Fitting a nanobody to the helical face of a chemotaxis protein

How do you cover a greasy patch that has charges scattered through it? This site on a chemotaxis protein from Betaproteobacteria is mostly helical, with small hydrophobic residues lying among glutamates and lysines. Shielding nonpolar surface from water is favorable, but burying a charge is costly unless the binder supplies a polar partner.

The target sequence: MSEPAWLSYAGAITGTIGAITGIAGATMGYISYRRSGQMKALDLRLELRKAVNELRTAVQNLPSLLERAKNSHTAVASAIGHLGSGALQQWLSECEADLSAAKTLEAEVPDPSANYEHLAHSELETKLVAVHSLQSKATRLSEKYHAALAADDKEREQIRADVRVRTQAKL

The starting nanobody: DVQLVESGGGLVQPGGSLRLSCAASESSFSTLTMAWYRQGPGEQRELVAVIFSDGTTNYADSVKGRFTISRDNAKNMVYLLMSNLRPEDTAVYYCNRLFPGPWGQGTQVTVSS

Predicted starting complex, target first:
């Protein structure tokens, strides 16, 4: 391709304008980045504190939930004559492992007085992601044992319904 | 308290690699979320990488794709494999918990041409 002289000259002018625009854009980008980073750091500190508080609450609620689920499942097993079954023993063993996991999560929760004011923006982001990952683990346990309680409630209702049908059939 | 001993630092060329090690004295180490931090000259300490007890990981954006955190729970060890090192990775590296306890001495990493 041949290059006409005016295109070379226009290219030089465009390149100079681009370099000046690029420097100005980089400067404006840096200034905007600094202000956005300061505002984001404040927001992230509040978000991290909120996420840690939510995790603390979720973790504190797990032992009582697991105990409720253990008592409920044992009672259902007793009602259907499975109190000494291998299935119940496996369920109880899994529940004890999950309680141990909940205690591990509790040990990771920082003191309520923890101070995040001097943490850099990037550290706040990483810690927030990590706390959300811990919260995910707590939520999975919570959902598992709420579902277990709901399943036991349904089993108790089925037991009552079966008793009613049999009683009425004899009348 | 947990005693943490960092090692494996040194002088390395840009683009080079190092593997840092963290030995913990506490036998319950395998149940904790562990992390690597670093502190450059005149800078605040920053979180670099996190490894959860189940082996899942998170990284600061500045090191994602270049650093790999791992753990060996049988040996109570955490590792940081640093690849494609840059001069800005020059720092004292520390291991600790996600929400830190007392700091060890750290290990110096210097990336210089």
């Amino acid at each position: 391709m041949s290059e006409p002289a005016w295109l070379s000259y226009a290219g030089a002018i465009t390149g100079t304008i681009g370099a000046i625009t690029g420097i100005a854009g980089a400067t404006m980008g840096y200034i905007s980045y600094r202000r956005s980073g300061q505002m984001k750091a404040l927001d992230l500190r509040l978000e991290l504190r909120k996420a840690v508080n939510e995790l603390r609450t979720a973790v504190q609620n797990l032992p009582s939930l697991l105990e409720r689920a253990k008592n409920s499942h044992t009672a259902v097993a007793s009602a259907i004559g499975h109190l000494g079954s291998g299935a119940l023993q496996q369920w109880l063993s899994e529940c004890e492992a999950d309680l141990s996991a909940a205690k591990t999560l509790e040990a990771e929760v920082p003191d309520p007085s923890a101070n995040y004011e001097h943490l850099a923006h990037s550290e706040l982001e990483t810690k927030l992601v990590a706390v959300h990952s811990l919260q995910s683990k707590a939520t999975r346990l919570s959902e598992k044992y709420h579902a277990a309680l709901a399943a036991d409630d349904k089993e108790r209702e089925q037991i009552r319904a079966d008793v009613r049908v049999r009683t009425q059939a004899k009348l | 308290d947990v005693q943490l001993v960092e090692s494996g630092g040194g002088l390395v060329q840009p683009g080079g690699s190092l593997r840092l090690s963290c030995a913990a004295s506490e036998s319950s180490f395998s149940t904790l979320t562990m992390a690597w931090y670093r502190q450059g000259p005149g800078e605040q300490r920053e979180l670099v990488a996190v490894i959860f007890s189940d082996g899942t990981t998170n990284y600061a954006d500045s090191v994602k794709g270049r650093f790999t955190i791992s753990r060996d729970n049988a040996k109570n060890m955490v590792y940081l494999l640093m690849s494609n090192l840059r001069p800005e990775d020059t720092a004292v590296y520390y291991c600790n918990r996600l929400f830190p306890g007392p700091w060890g001495q750290g290990t110096q990493v210097t990336v210089s041409s």

All structures and binding effects here come from computational prediction, with nothing measured in a laboratory. Residues are numbered sequentially along each chain, without an antibody numbering scheme. Each mutant is compared with the parent sequence, meaning the best design up to that point.

1. Should we expect S28T to leave binding intact, or change it? The prediction leaves it intact. Neither serine nor threonine at this CDR1 position makes steady contact with the target, so the added methyl group has little to act on. The nanobody's F99 picks up a contact with target V52, without evident benefit, and the parent sequence stays.

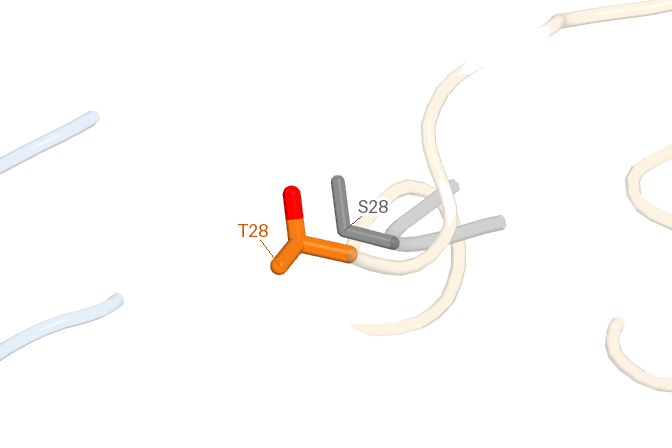
S28T, with no target residue near enough to draw; close-ups show the old side chain in gray, the new one in orange and target residues in blue. Each close-up shows one of several predicted models, with close polar atoms joined by dashes; the text follows the consensus of the predictions, so the two can differ.

2. Does F99L push affinity up or down? Far down, in the prediction. In the parent sequence, this CDR3 phenylalanine nestles against target P110, Y116, K127 and V131. Leucine is also hydrophobic, but it is smaller and lacks the flat ring, and the mutant cannot be placed reliably on the target. Greasiness alone seems insufficient here, so F99 stays.

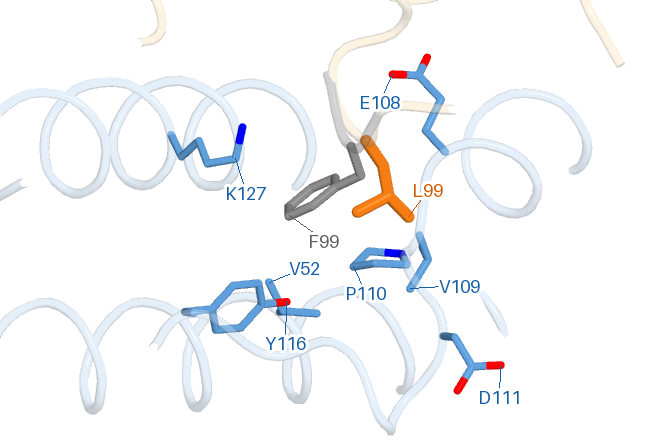
F99L, overlaid on the parent's pose, near target V52, P110, Y116 and K127.

3. Does the T33L mutant retain, exceed or fall short of the parent's binding? It is predicted to exceed it. In CDR1, T33 hydrogen bonds to target E108. Leucine has no hydroxyl, but it bonds to E108 through its backbone and rests its side chain against target L134. That hydrophobic contact may explain the gain, although the interface shifts elsewhere too: the nanobody's Q44 meets target H118, while its L98 and F99 give up some contacts. T33L enters the parent sequence.

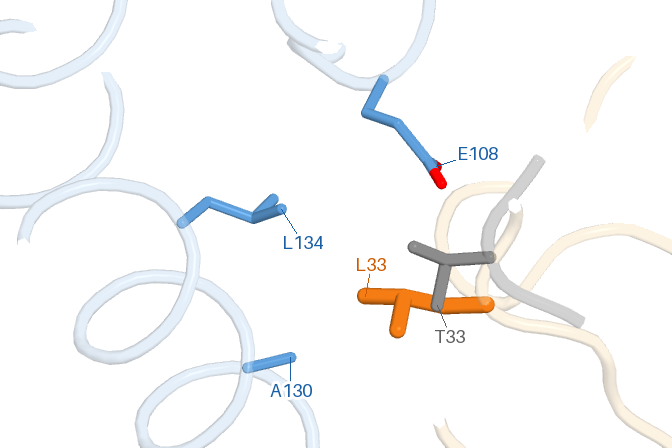
T33L beside target E108, A130 and L134.

4. Is S28Q+L33D expected to enhance or reduce affinity? To reduce it sharply. The model finds no convincing way to dock this mutant. S28 only grazes target T104, whereas L33 sits against target E108 and L134. An aspartate there would put negative charge beside a glutamate and remove a hydrophobic contact. That makes L33D the likelier cause, though the pair does not separate the two, and neither is kept.

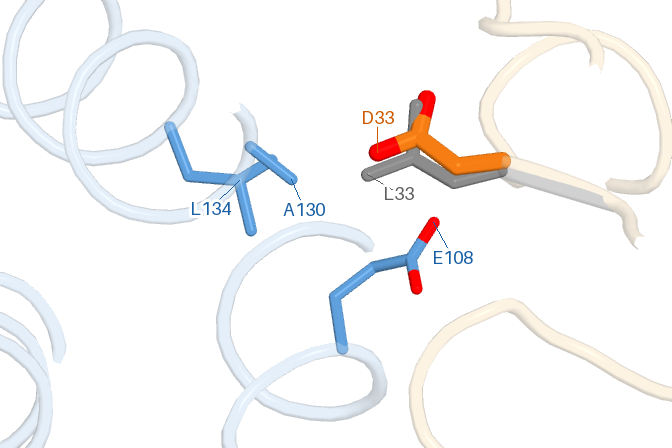
L33D, overlaid on the parent's pose, beside target E108, A130 and L134.

5. Would F52M+R97G leave binding as it is, or change it? Predicted binding changes greatly for the worse. F52 in CDR2 lies against target A130, and R97 in CDR3 hydrogen bonds to the backbone of target A107. The mutant has no dependable pose. Glycine removes the arginine side chain and may loosen CDR3, while methionine trades a rigid ring for a flexible chain. Either could contribute, and both are dropped.

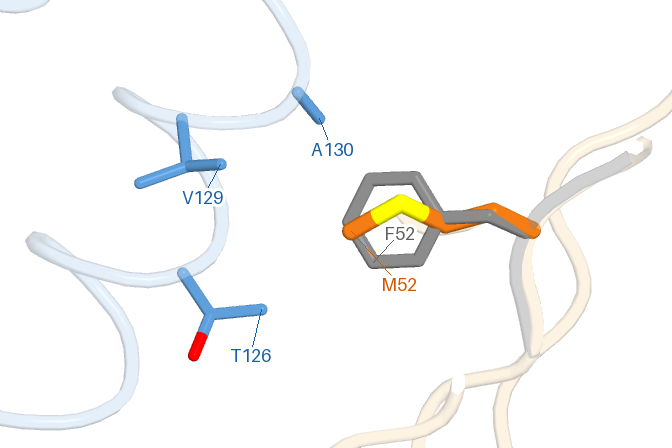
F52M, overlaid on the parent's pose, near target T126, V129 and A130.

6. Which way does L33T+N58K move affinity? Neither way, the model suggests. Threonine gives up the contact with target L134, but bonds to target E108 through both side chain and backbone. In CDR2, N58 has a hydrogen bond to target T126, which lysine merely brushes. These changes may offset each other or may both be minor. The parent sequence keeps L33 and N58.

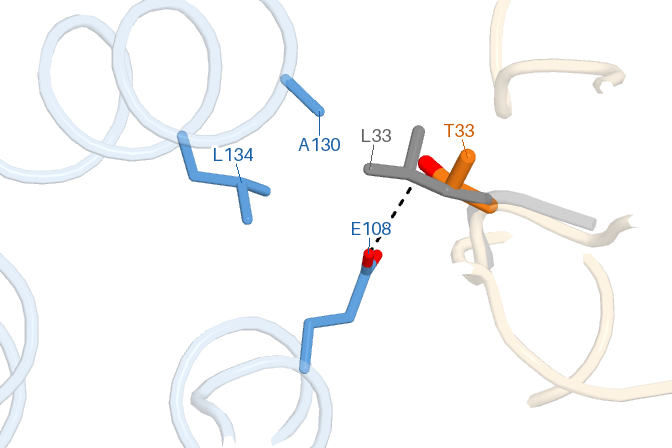
L33T beside target E108, A130 and L134.

7. Does T31S+S53E match, beat or trail the parent sequence? It beats it in predicted binding. In CDR2, the hydrogen bond from S53 to target K137 becomes a salt bridge from glutamate. In CDR1, T31 rests against target T104, while the smaller serine only skims T104, E108 and K137. Pairing opposite charges is the more plausible source of the gain, but the substitutions arrive together, and both are carried forward.

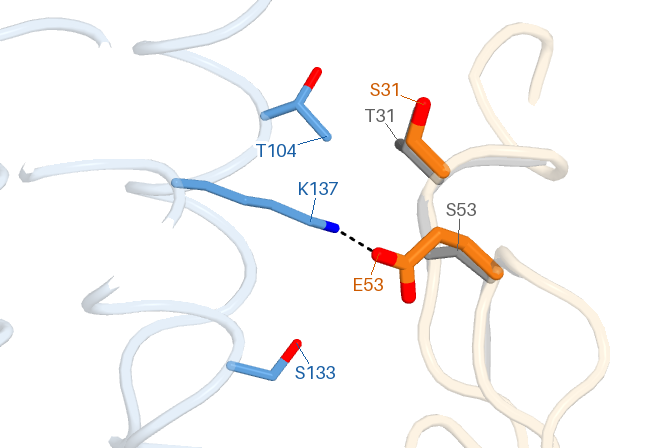
T31S+S53E with target T104, S133 and K137.

8. Should L33T+F52L+N58I strengthen or weaken binding? It is expected to strengthen it. N58 has only a glancing contact with target T126, but isoleucine spreads across T126, V129 and A130, a largely nonpolar stretch suited to a branched hydrocarbon. T33 exchanges leucine's hydrophobic contacts for a side-chain hydrogen bond to target E108, and L52 touches target A130 more lightly than phenylalanine does.

Other contacts rearrange too, with the nanobody's L98 regaining its hold on target K127 and A130. The new packing at position 58 is an attractive explanation, though no substitution can claim the gain alone. All three enter the parent sequence.

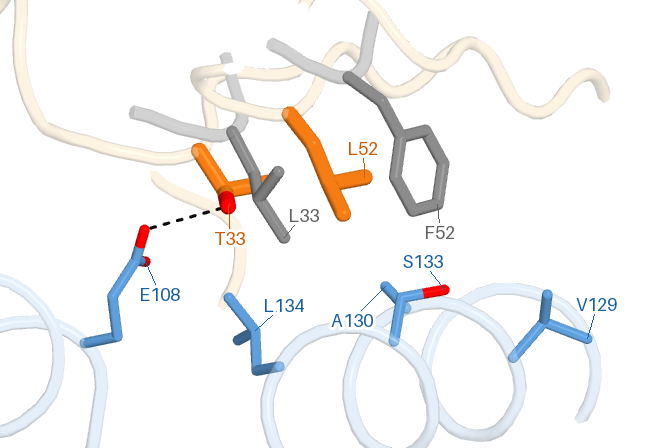
L33T+F52L among target E108, V129, A130, S133 and L134.

9. Can we expect binding to stay the same with T33Y, or to change? It changes, and the prediction is much worse. Threonine's side chain and backbone both bond to target E108. Tyrosine also has a hydroxyl, but carries it at the end of a long, rigid ring, and no credible complex emerges. Since leucine fits here, the position probably has some room, though too little for tyrosine. T33 stays.

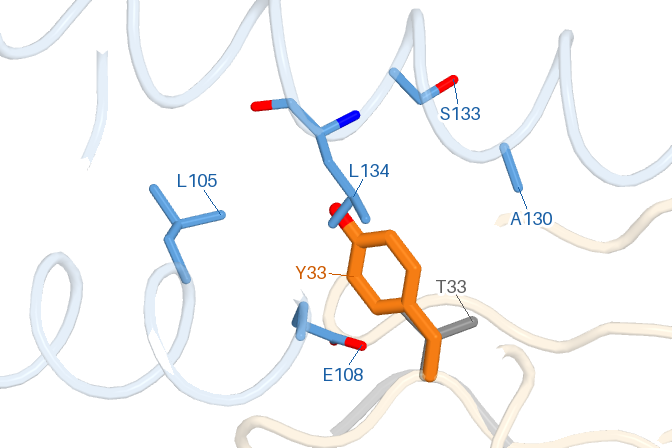
T33Y, overlaid on the parent's pose, among target L105, E108, A130, S133 and L134.

10. Does E53S+I58R send affinity higher or lower? Lower, by prediction. Serine reduces the salt bridge with target K137 to a hydrogen bond. Arginine still reaches target V129, but loses isoleucine's contacts with T126 and A130. The nanobody's framework Y37 also loses its hydrogen bond to target K127. The result fits a preference for an acid at 53 and a hydrophobe at 58, without showing which matters more. The parent sequence stands.

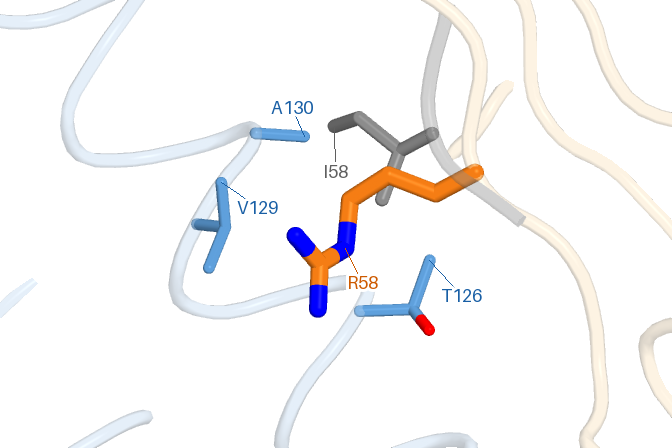
I58R beside target T126, V129 and A130.

11. Does the S31G mutant keep, surpass or fall below the parent's binding? It keeps about the same predicted binding. Serine leans against target T104, whereas glycine comes only fleetingly near T104 and E108. Removing the side chain costs so little that this contact is probably peripheral. With nothing gained, S31 remains.

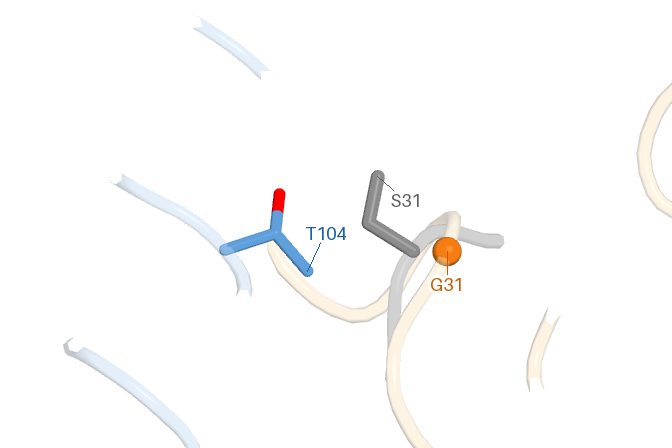
S31G next to target T104.

12. Is S31K+T33S likely to raise or reduce affinity? It is expected to do neither. Lysine lies against target T104 as serine does, despite its length and charge. S33 preserves threonine's side-chain and backbone hydrogen bonds to target E108, which suggests that the threonine methyl group is dispensable. The nanobody's L98 loses its packing against target K127 at no apparent cost. The parent sequence is unchanged.

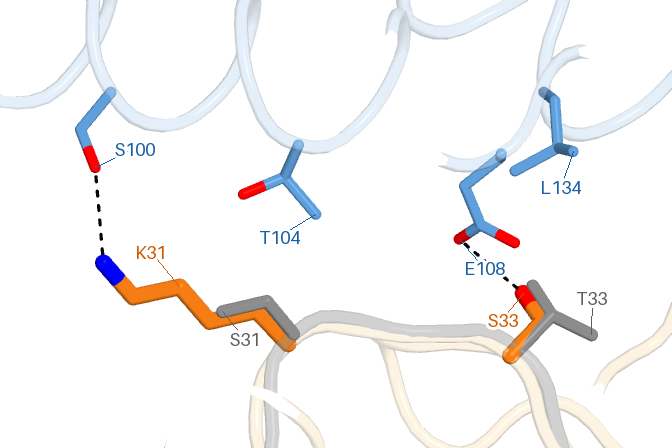
S31K+T33S with target S100, T104, E108 and L134.

13. Should V50R leave binding undisturbed, or alter it? The model has it altered, much for the worse. V50 in CDR2 makes only faint contact with target T126 and A130, yet with arginine the mutant finds no trustworthy docking position. A residue can contribute little contact and still have little space around it. A long, charged side chain probably cannot fit between the two surfaces here, so V50 stays.

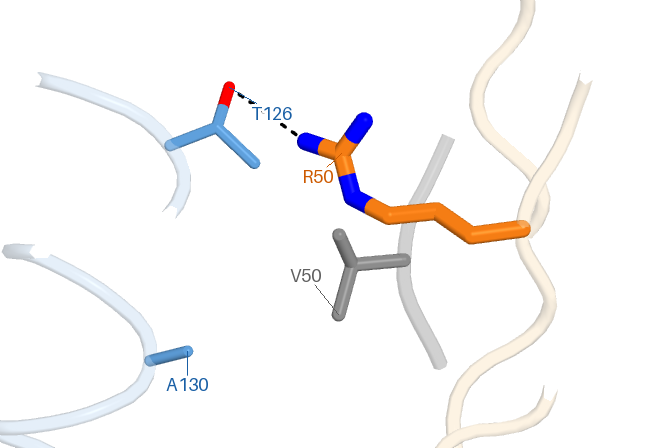
V50R facing target T126 and A130.

14. Does F99G move affinity up or down? Predicted affinity falls steeply. The ring of F99 now sits among target V52, P110, Y116 and V131. Glycine would leave that hydrophobic hollow empty and make CDR3 more flexible, and the model cannot settle on a pose. Like F99L, this points to the ring as an anchor, and it is retained.

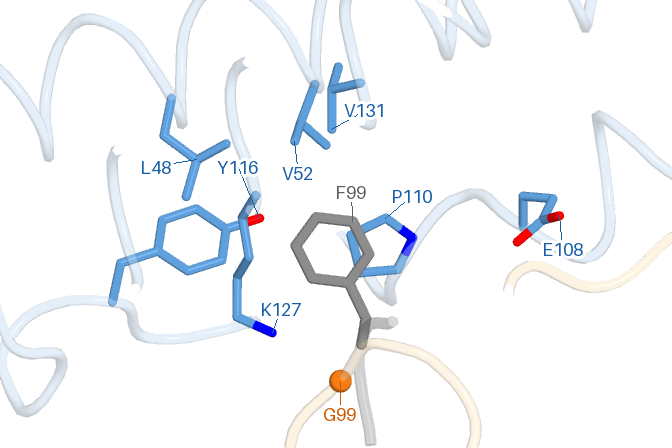
F99G, overlaid on the parent's pose, near target L48, V52, P110, Y116 and V131.

15. Does the L52S mutant equal, exceed or fall short of the parent sequence? It roughly equals it in computed binding. Leucine just brushes target A130 and S133, and serine just brushes target K137. Since a small polar residue does as well as a hydrophobe, position 52 appears to add little in this setting. The parent sequence keeps L52.

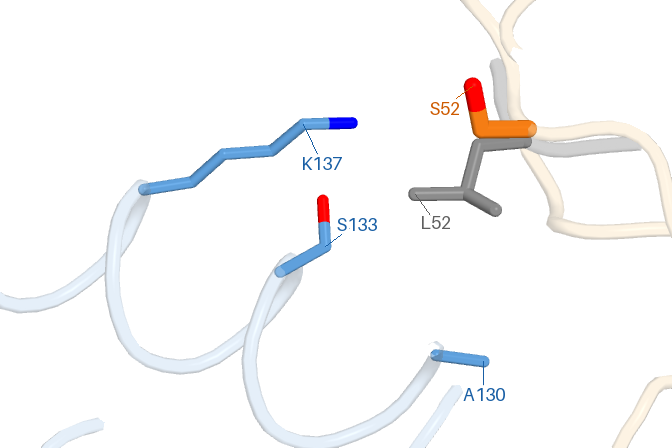
L52S near target A130, S133 and K137.

16. Is L32E+T33P+R97N expected to help or hurt affinity? To hurt it severely. No reliable complex is predicted, and each substitution offers a possible reason. L32 in CDR1 rests against target E108, where a glutamate would face a like charge. Proline at 33 has neither a hydroxyl nor a backbone NH to donate to E108. Asparagine at 97 may be too short to reach the backbone of target A107 as arginine does. The effects cannot be separated, and none is kept.

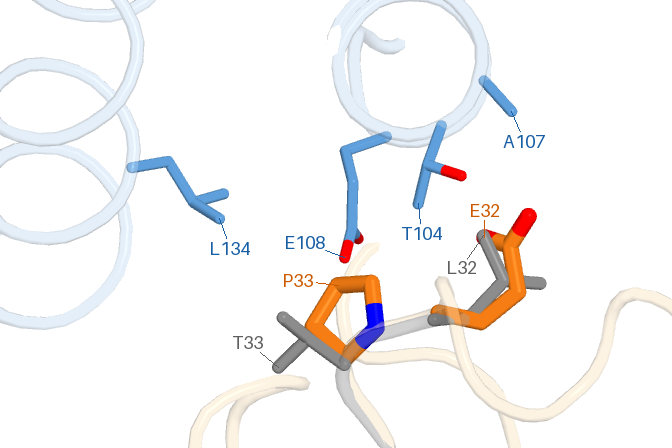
L32E+T33P, overlaid on the parent's pose, near target T104, A107, E108 and L134.

17. Would F99H preserve binding, or change it? It changes predicted binding greatly for the worse. The nanobody adopts a different pose, with histidine against target I80 and G81, away from phenylalanine's partners V52, P110, Y116 and V131. Histidine is aromatic, but its smaller, more polar ring is probably a poor match for that hollow. F99 stays.

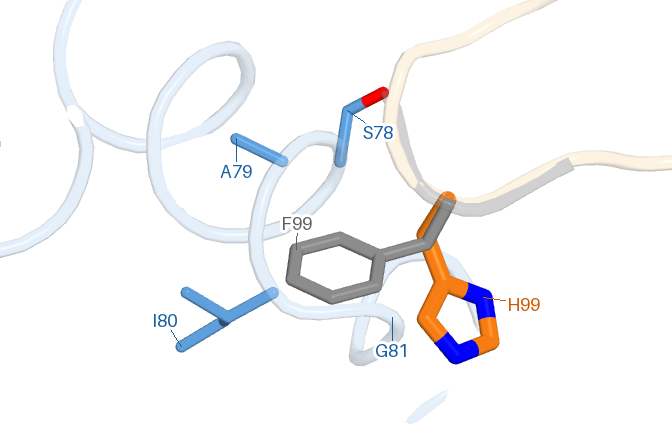
F99H near target S78, A79, I80 and G81, with the parent overlaid on the mutant's pose.

The best design overall is mutant 8, which differs from the starting nanobody by T31S+F52L+S53E+N58I. Its predicted binding is far better than at the start, although the modelled interface is only moderately confident.

The final sequence: DVQLVESGGGLVQPGGSLRLSCAASESSFSSLTMAWYRQGPGEQRELVAVILEDGTTIYADSVKGRFTISRDNAKNMVYLLMSNLRPEDTAVYYCNRLFPGPWGQGTQVTVSS

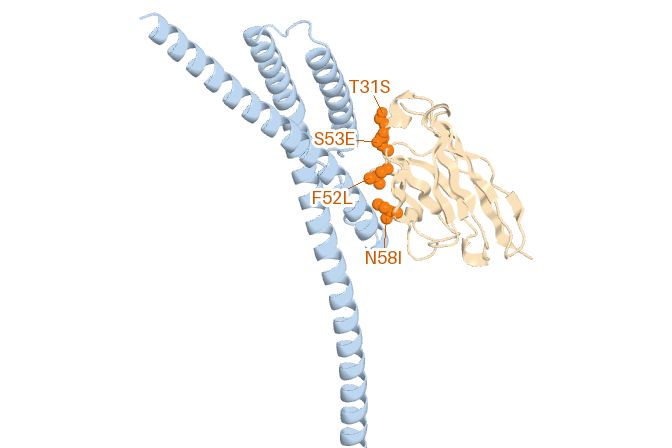
The final complex, with the target in pale blue, the nanobody in pale orange and side chains that differ from the start as orange spheres.

What does this target want from a binder? Most clearly, the predictions favor phenylalanine at nanobody position 99, filling the hollow formed by target V52, P110, Y116 and V131. Leucine, glycine and histidine all do far worse. Beside it, the nanobody's L98 contacts target K127 and A130, and its R97 bonds to the backbone of target A107. R97 seems worth keeping, though it is only ever replaced alongside other substitutions. Framework Y37 bonds to target K127 and framework L47 rests against target E123 and T126, but neither is varied.

In CDR2, the predictions favor an acid at 53 to pair with target K137 and a branched hydrophobe at 58 to cover target T126, V129 and A130, with the evidence for both coming from combined substitutions. In CDR1, position 33 suits an uncharged residue of modest size that can bond to target E108: threonine, serine or leucine. Nanobody positions 28, 31 and 52 look tolerant.

The predictions argue against tyrosine at 33 and arginine at 50, where space seems limited. Less directly, they also discourage proline at 33 and acids at 32 or 33, next to the target's own E108.